Interviewer: The target is the bacterial 2-dehydro-3-deoxy-D-gluconate aldolase YagE.

Target sequence: MSTPVIRGVIGYTITPFTADGTLDLDALGTSIDSLIASGVHAIAPLGSTGEGAYLSDSEWETVVRFCQARIAGRVPSVVSVSDLTTARTVQRARLAQACGATAVMVLPISYWKLTEAEVIAHYNAVGAAIDIPIMLYNNPGTSGTDLSVEPDPAHPRRSAQCDHGQGKHR

Starting minibinder: MEILELKKEDNSFLIILKEGDVIGALLIEKNKDGNYTAHAYVIPPRKSKNSKKNLEIFEEFIKVYIKIFEKFVEKQ

A model of the two together, with the target as the first chain:
Amino acid sequence: MSTPVIRGVIGYTITPFTADGTLDLDALGTSIDSLIASGVHAIAPLGSTGEGAYLSDSEWETVVRFCQARIAGRVPSVVSVSDLTTARTVQRARLAQACGATAVMVLPISYWKLTEAEVIAHYNAVGAAIDIPIMLYNNPGTSGTDLSVEPDPAHPRRSAQCDHGQGKHR
Amino acid sequence: MEILELKKEDNSFLIILKEGDVIGALLIEKNKDGNYTAHAYVIPPRKSKNSKKNLEIFEEFIKVYIKIFEKFVEKQ
């Protein structure tokens, strides 16, 4: 039974802003093209590098739609959908899937250390809302949370890898 | 460009680079299938640090990181 795999270098995009604090979509598009031309094997928008959890809902939706349209299937995409609440994270995950993301990446954001049960419930809710894989990413340099968490056996996560061999992204 | 950190562990390899105000990281991890995934990103970005110069430095990091990844995989 084959599991999708994102291999190689995942380039995490920055979300650029103009000097007056608005989204700079021209710079974002140029950056996406530059990363792909440099040979990244996948693009990951809206992570900590992209400041995704700090964007307004309007900004986040604009960025995810723009990034997915600009990538245009040239490489797989892993959209980070992390937000402060499970309900908001689920909403972001559904939009990412609707925009054609290959996978989503979820890092529970918390001021307080979450219990194991809370983390599992969070991941299960996201997994139930979408059909694309959840990629697990533990970045100790950007979070106080260590995500060595076993998934719920009734709702197993795929190891955040996608079967790019499906090959049909429209 | 300055190397700030280099760590090799059983199933991962991390290098952190700095140039100007940009700190970038490459984290290479071994997948269950024996292949590798590498995360190439900046730490931690701020809206005020999204200047054109900083974007260009990050893009230079990406080119360096791809070469590092290719050599890492070649030696495995």
């Amino acid at each position: 039974m084959s599991t999708p795999v994102i291999r190689g270098v995942i380039g995490y995009t920055i979300t650029p802003f103009t000097a007056d604090g608005t989204l700079d979509l021209d710079a974002l598009g140029t950056s996406i093209d530059s990363l792909i031309a440099s040979g990244v094997h996948a693009i990951a928008p809206l992570g900590s590098t992209g400041e995704g959890a700090y964007l307004s809902d309007s900004e986040w939706e604009t960025v995810v739609r723009f990034c997915q349209a600009r990538i245009a299937g040239r490489v797989p995409s892993v959209v980070s959908v992390s937000d402060l609440t499970t309900a908001r994270t689920v909403q972001r995950a559904r939009l990412a899937q609707a925009c054609g993301a290959t996978a989503v990446m979820v890092l529970p954001i918390s001021y307080w250390k979450l219990t194991e049960a809370e983390v599992i419930a969070h991941y299960n809710a996201v997994g139930a809302a979408i059909d694309i894989p959840i990629m697990l990413y533990n970045n100790p340099g950007t979070s106080g949370t260590d995500l060595s968490v076993e998934p719920d056996p009734a709702h197993p996560r795929r190891s955040a890898q996608c079967d790019h061999g499906q090959g049909k992204h429209r | 460009m300055e190397i700030l950190e280099l760590k090799k562990e059983d199933n991962s390899f991390l290098i952190i680079l700095k140039e100007g105000d940009v700190i970038g990281a490459l984290l290479i991890e071994k997948n269950k299938d024996g292949n590798y995934t590498a995360h190439a990103y900046v730490i931690p970005p701020r809206k005020s640090k999204n200047s054109k110069k900083n974007l260009e430095i990050f893009e230079e990091f990406i080119k360096v990181y791809i070469k590092i990844f290719e050599k890492f995989v070649e030696k495995q």

Designer: All structures and outcomes here are computed, and none has been confirmed by experiment.

Interviewer: The first mutant changes the binder's helix: I to Y at position 62 and I to N at position 66. I62 rests on target L35, and I66 on V9, S38, G39 and V40. Is predicted binding better, or not?

Designer: Not. It's far worse. Both newcomers hydrogen-bond to target backbone, but N66 gives up V9 and V40, the binder shifts, and its V42 loses target I14 and T49. Polar bonds probably compensate poorly for disturbed hydrophobic packing.

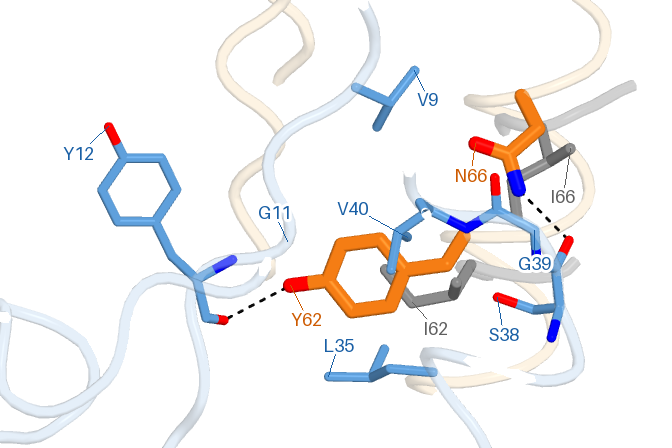
Substitutions at 62 and 66 near target V9, L35 and V40, with old side chains gray, new ones orange and target residues blue. The close-ups each come from a single predicted structure, whose polar contacts are dashed; the discussion ignores those that don't recur across predictions.

Interviewer: Take A to Y at position 40 and P to N at position 45. A40 pairs its backbone with target I10 and Y12, while P45 grazes E51. Is this expected to enhance or reduce affinity?

Designer: To reduce it sharply. No reliable bound arrangement emerges. Tyrosine may be too bulky where the strands pair, though the loop substitution could contribute.

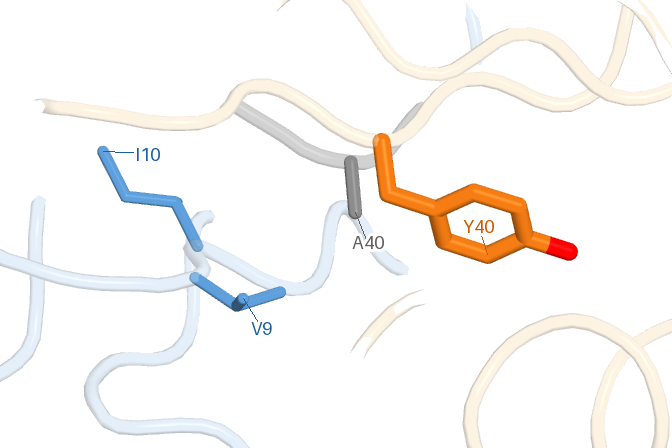
A to Y at position 40, beside target V9 and I10.

Interviewer: Now Y to F at position 36, whose backbone bonds to target G8, and P to R at position 45, near target E51. Which way does predicted affinity move?

Designer: Upward, and this becomes the template, the design we build on. The binder shifts, F36 keeps the backbone bond, and R45 only brushes target V149. These contacts don't explain the gain.

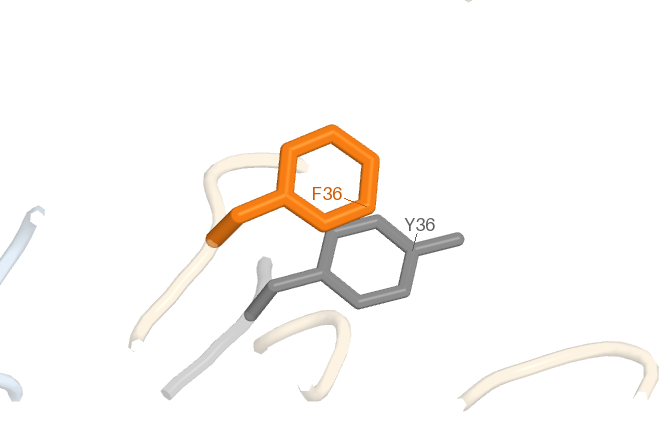
Y to F at position 36, with no target residue close enough to draw.

Interviewer: Next come A to R at position 38 and L to M at position 55. A38 pairs with target G8 and I10 and touches V9; L55 lies against I14. Is the modelled effect on affinity positive, negative or null?

Designer: Strongly negative, with no dependable placement of the binder. I suspect a long, charged arginine cannot fit against V9, but the methionine isn't tested alone.

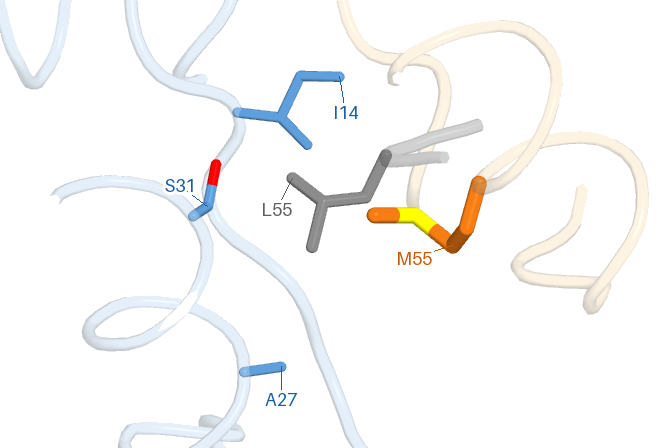
L to M at position 55, overlaid on the earlier pose near target I14, A27 and S31.

Interviewer: Consider L to D at position 27, which hardly reaches target Y137, and F to W at position 58, which contacts target Y12 and I14. Would this mutant be predicted to bind less well than the template?

Designer: No, better, and it becomes the template. D27 hydrogen-bonds to Y137 and touches P140. W58 keeps I14 and bonds to the Y12 backbone, which phenylalanine's ring cannot do. The binder shifts, bringing its Y41 and I43 against target G141. Either substitution, or both, could be responsible.

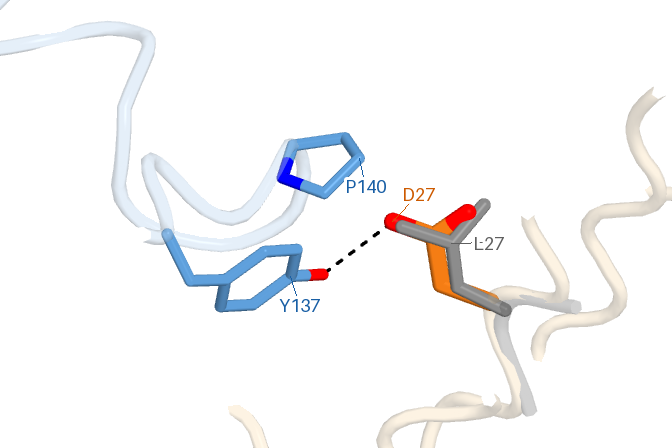
L to D at position 27, with target Y137 and P140.

Interviewer: Tell me whether K to Y at position 47 with L to I at position 55 affects predicted binding. K47 has no stable partner; L55 now touches target I14, P16 and A27.

Designer: It seems to: binding weakens. Y47 finds no partner either, I55 loses A27, and binder D27 loses target P140. Altered helix packing or loop shape might be the cause.

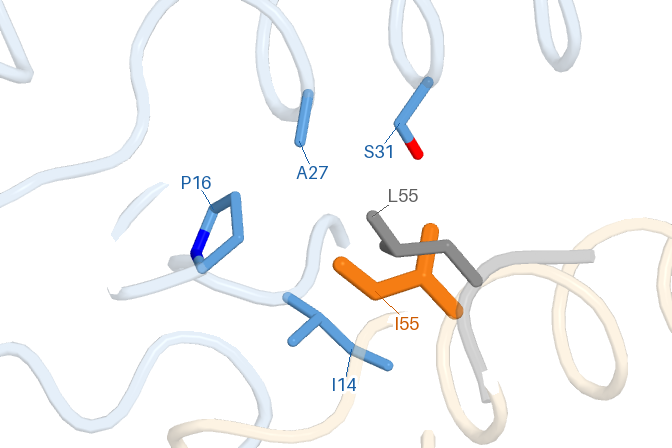
L to I at position 55, among target I14, P16, A27 and S31.

Interviewer: Pair that same L to I at position 55 with E to L at position 59, which rests on target S34. Is modelled binding better?

Designer: Not better; about unchanged, so the template stays. I55 trades target A27 for S31, and L59 adds L35. Either isoleucine is tolerable and the earlier loss came from Y47, or L59's extra packing offsets a cost.

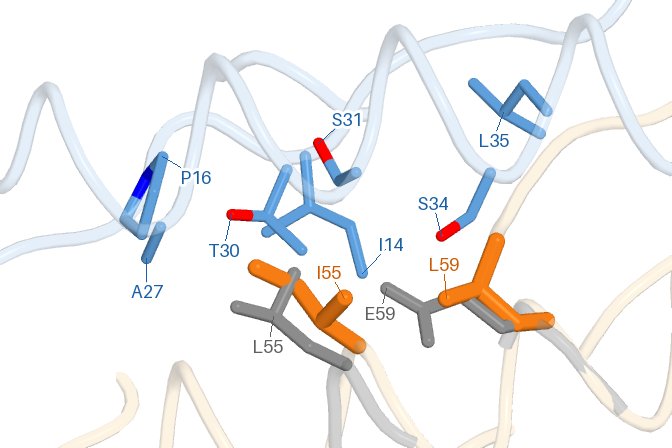
Substitutions at 55 and 59, facing target I14, P16, S31, S34 and L35.

Interviewer: What about T to Y at position 37 and I to Q at position 66? T37 hydrogen-bonds to the target's I6 backbone and touches I10; I66 covers V9, G39 and V40. Is the expected effect enhancing or reducing?

Designer: Greatly reducing, and no trustworthy complex is predicted. Replacing a short hydrogen-bonding side chain with a large ring could hurt, as could putting an amide against valines.

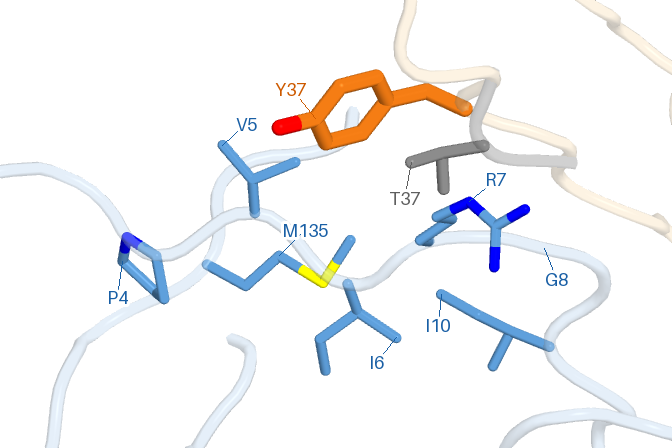
T to Y at position 37, overlaid on the earlier pose near target I6, I10 and M135.

Interviewer: Try F back to Y at position 36, paired with target G8, and E to K at position 59, against target S34. Where does computed affinity go?

Designer: Downward. Both contacts persist, so they offer no explanation. The restored hydroxyl or the reversed charge could matter.

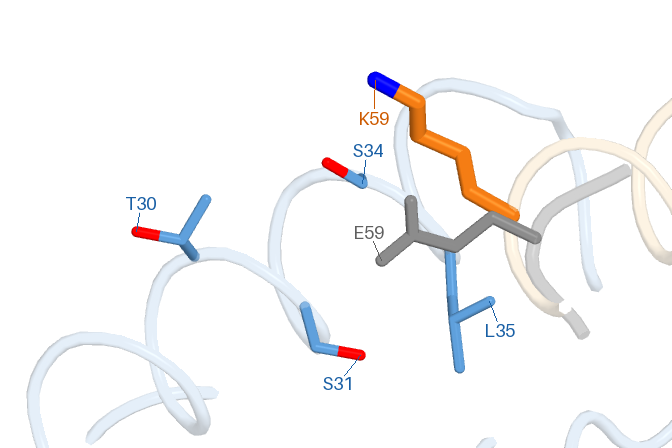
E to K at position 59, near target T30, S31, S34 and L35.

Interviewer: Then E to Y at position 5, which has no lasting target contact, and R to L at position 46, which lies on target Y54. Is the predicted effect positive, negative or null?

Designer: Negative. Y5 gains nothing, and L46 sits by target E51 instead, an unpromising partner for leucine. The binder shifts, and its Y41 loses the bond to target G141 while I43 loses contact there, which may contribute.

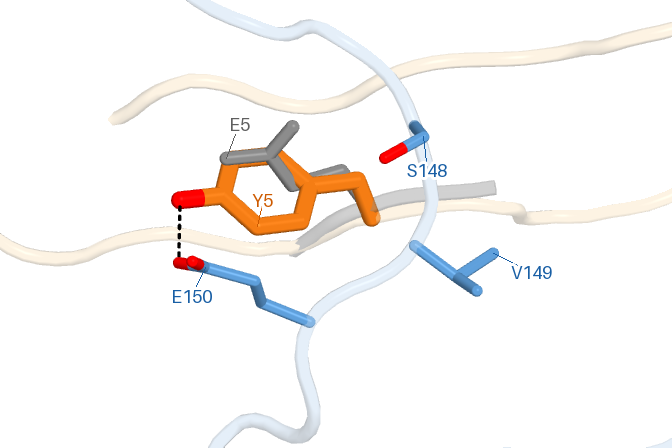
E to Y at position 5, with the old binder overlaid on the new pose near target S148, V149 and E150.

Interviewer: Suppose we make T to I at position 37 and W back to F at position 58. The old side chains bond to the target backbone at I6 and Y12, respectively. Would the mutant be expected to bind less well?

Designer: Yes, less well. I37 packs against target I6, I10 and M135, and F58 against Y12, I14 and L35, but neither side chain can hydrogen-bond. Binder Y41's bond to target G141 also disappears. Added hydrophobic contact apparently doesn't repay those losses.

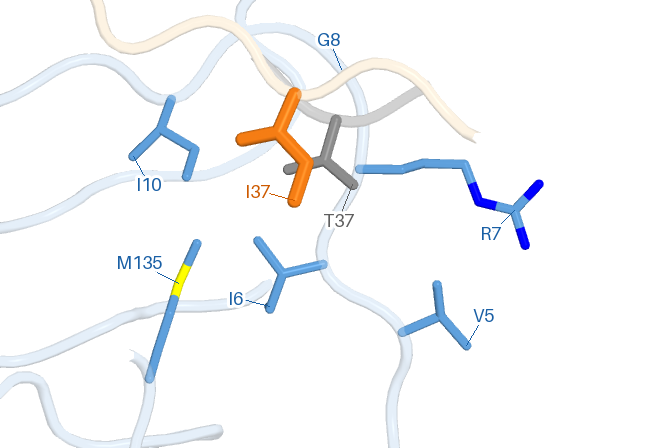
T to I at position 37, beside target I6, I10 and M135.

Interviewer: Does T to Y at position 37 affect modelled binding when combined with I to L at position 62? T37 holds target I6 and I10, and I62 touches L35 and V40.

Designer: It seems to: the pair weakens it greatly. Y37 lies on target R7 instead, L62 loses V40, and binder F36 loses its backbone bond to G8. Tyrosine may pry up that end of the strand, consistent with its earlier mutant, though it never appears alone.

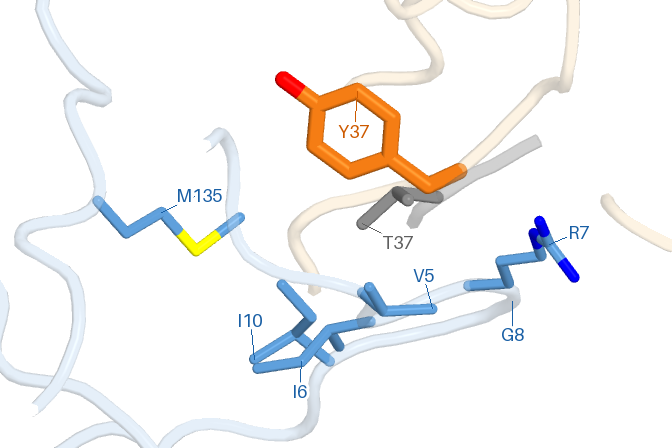
T to Y at position 37, near target I6, R7, G8 and I10.

Interviewer: Take Y to L at position 41 and P to L at position 44. Y41 contacts target Y12, Y137, N139 and G141; P44 touches S48 and T142. Is predicted binding better?

Designer: Not better; roughly level, and we keep the template. L41 retains Y12 and Y137, L44 has no consistent partner, and binder S51 gains a bond to the target's F17 backbone. The G141 contacts vanish, so they appear dispensable here.

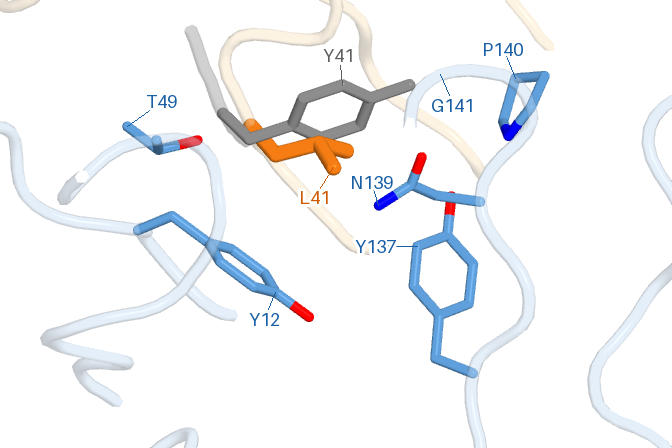
Y to L at position 41, with target Y12, Y137, N139 and G141.

Interviewer: And A to S at position 38 with Y to E at position 41? A38 pairs with target G8 and I10 and touches V9, while Y41's neighbours include Y12 and Y137. Should we expect enhanced or reduced affinity?

Designer: Much reduced. S38 keeps only the G8 pairing. E41 hydrogen-bonds to Y137, while binder D27 loses that partner. The acids may compete, and serine may loosen the strand pairing.

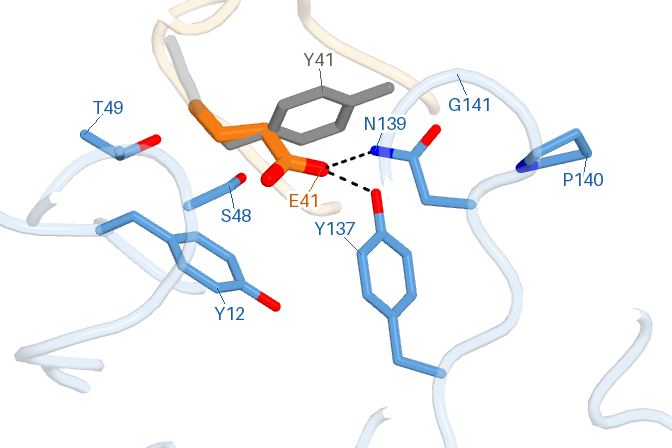
Y to E at position 41, near target Y12, Y137 and N139.

Interviewer: Now R to Y at position 46, on target Y54, and N to Y at position 50, on target I14 and P16. Which way does predicted affinity move?

Designer: Far downward. The binder has no convincing placement, leaving no contacts to interpret. The rings might crowd or reshape its loop.

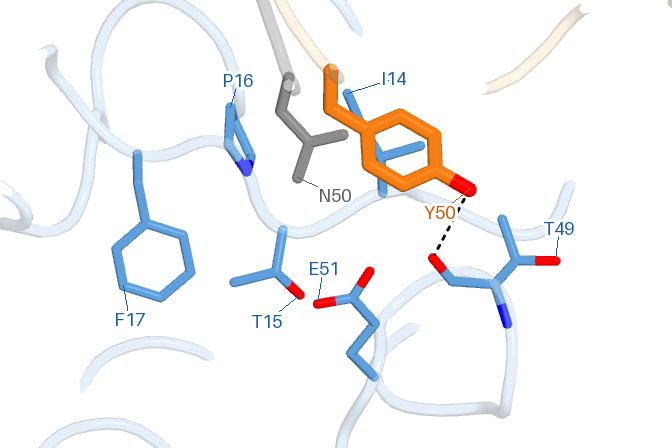
N to Y at position 50, near target I14, T15, P16 and F17.

Interviewer: Which design comes out best?

Designer: The template carrying D27, F36, R45 and W58. It is predicted to bind better than the start, with a confidently modelled interface.

Its sequence: MEILELKKEDNSFLIILKEGDVIGALDIEKNKDGNFTAHAYVIPRRKSKNSKKNLEIWEEFIKVYIKIFEKFVEKQ

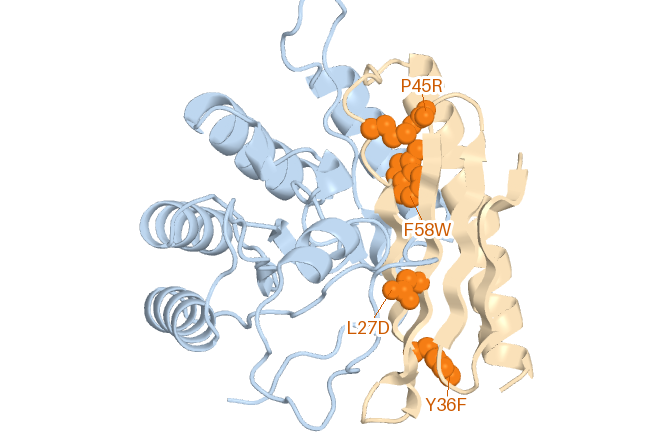
The final complex, with the target pale blue, the binder pale orange and side chains differing from the start as orange spheres.

Interviewer: What does this target want from a binder?

Designer: Every substitution came paired, so individual preferences are inferences. The predictions favor a binder strand, positions 36 to 40, paired with the target backbone at G8, I10 and Y12. Keep alanines at 38 and 40, and a threonine at 37 to bond with target I6. Position 41 seems to suit tyrosine or leucine against target Y12 and Y137.

On the helix, they favor hydrophobic side chains at 55, 62 and 66, covering target I14, P16, L35, V9 and V40. They also favor binder W58 bonding to the Y12 backbone, together with binder D27 reaching Y137.

They argue against bulk at binder positions 37, 38 and 40, polar residues at 66, another acid at 41, and tyrosines together at 46 and 50.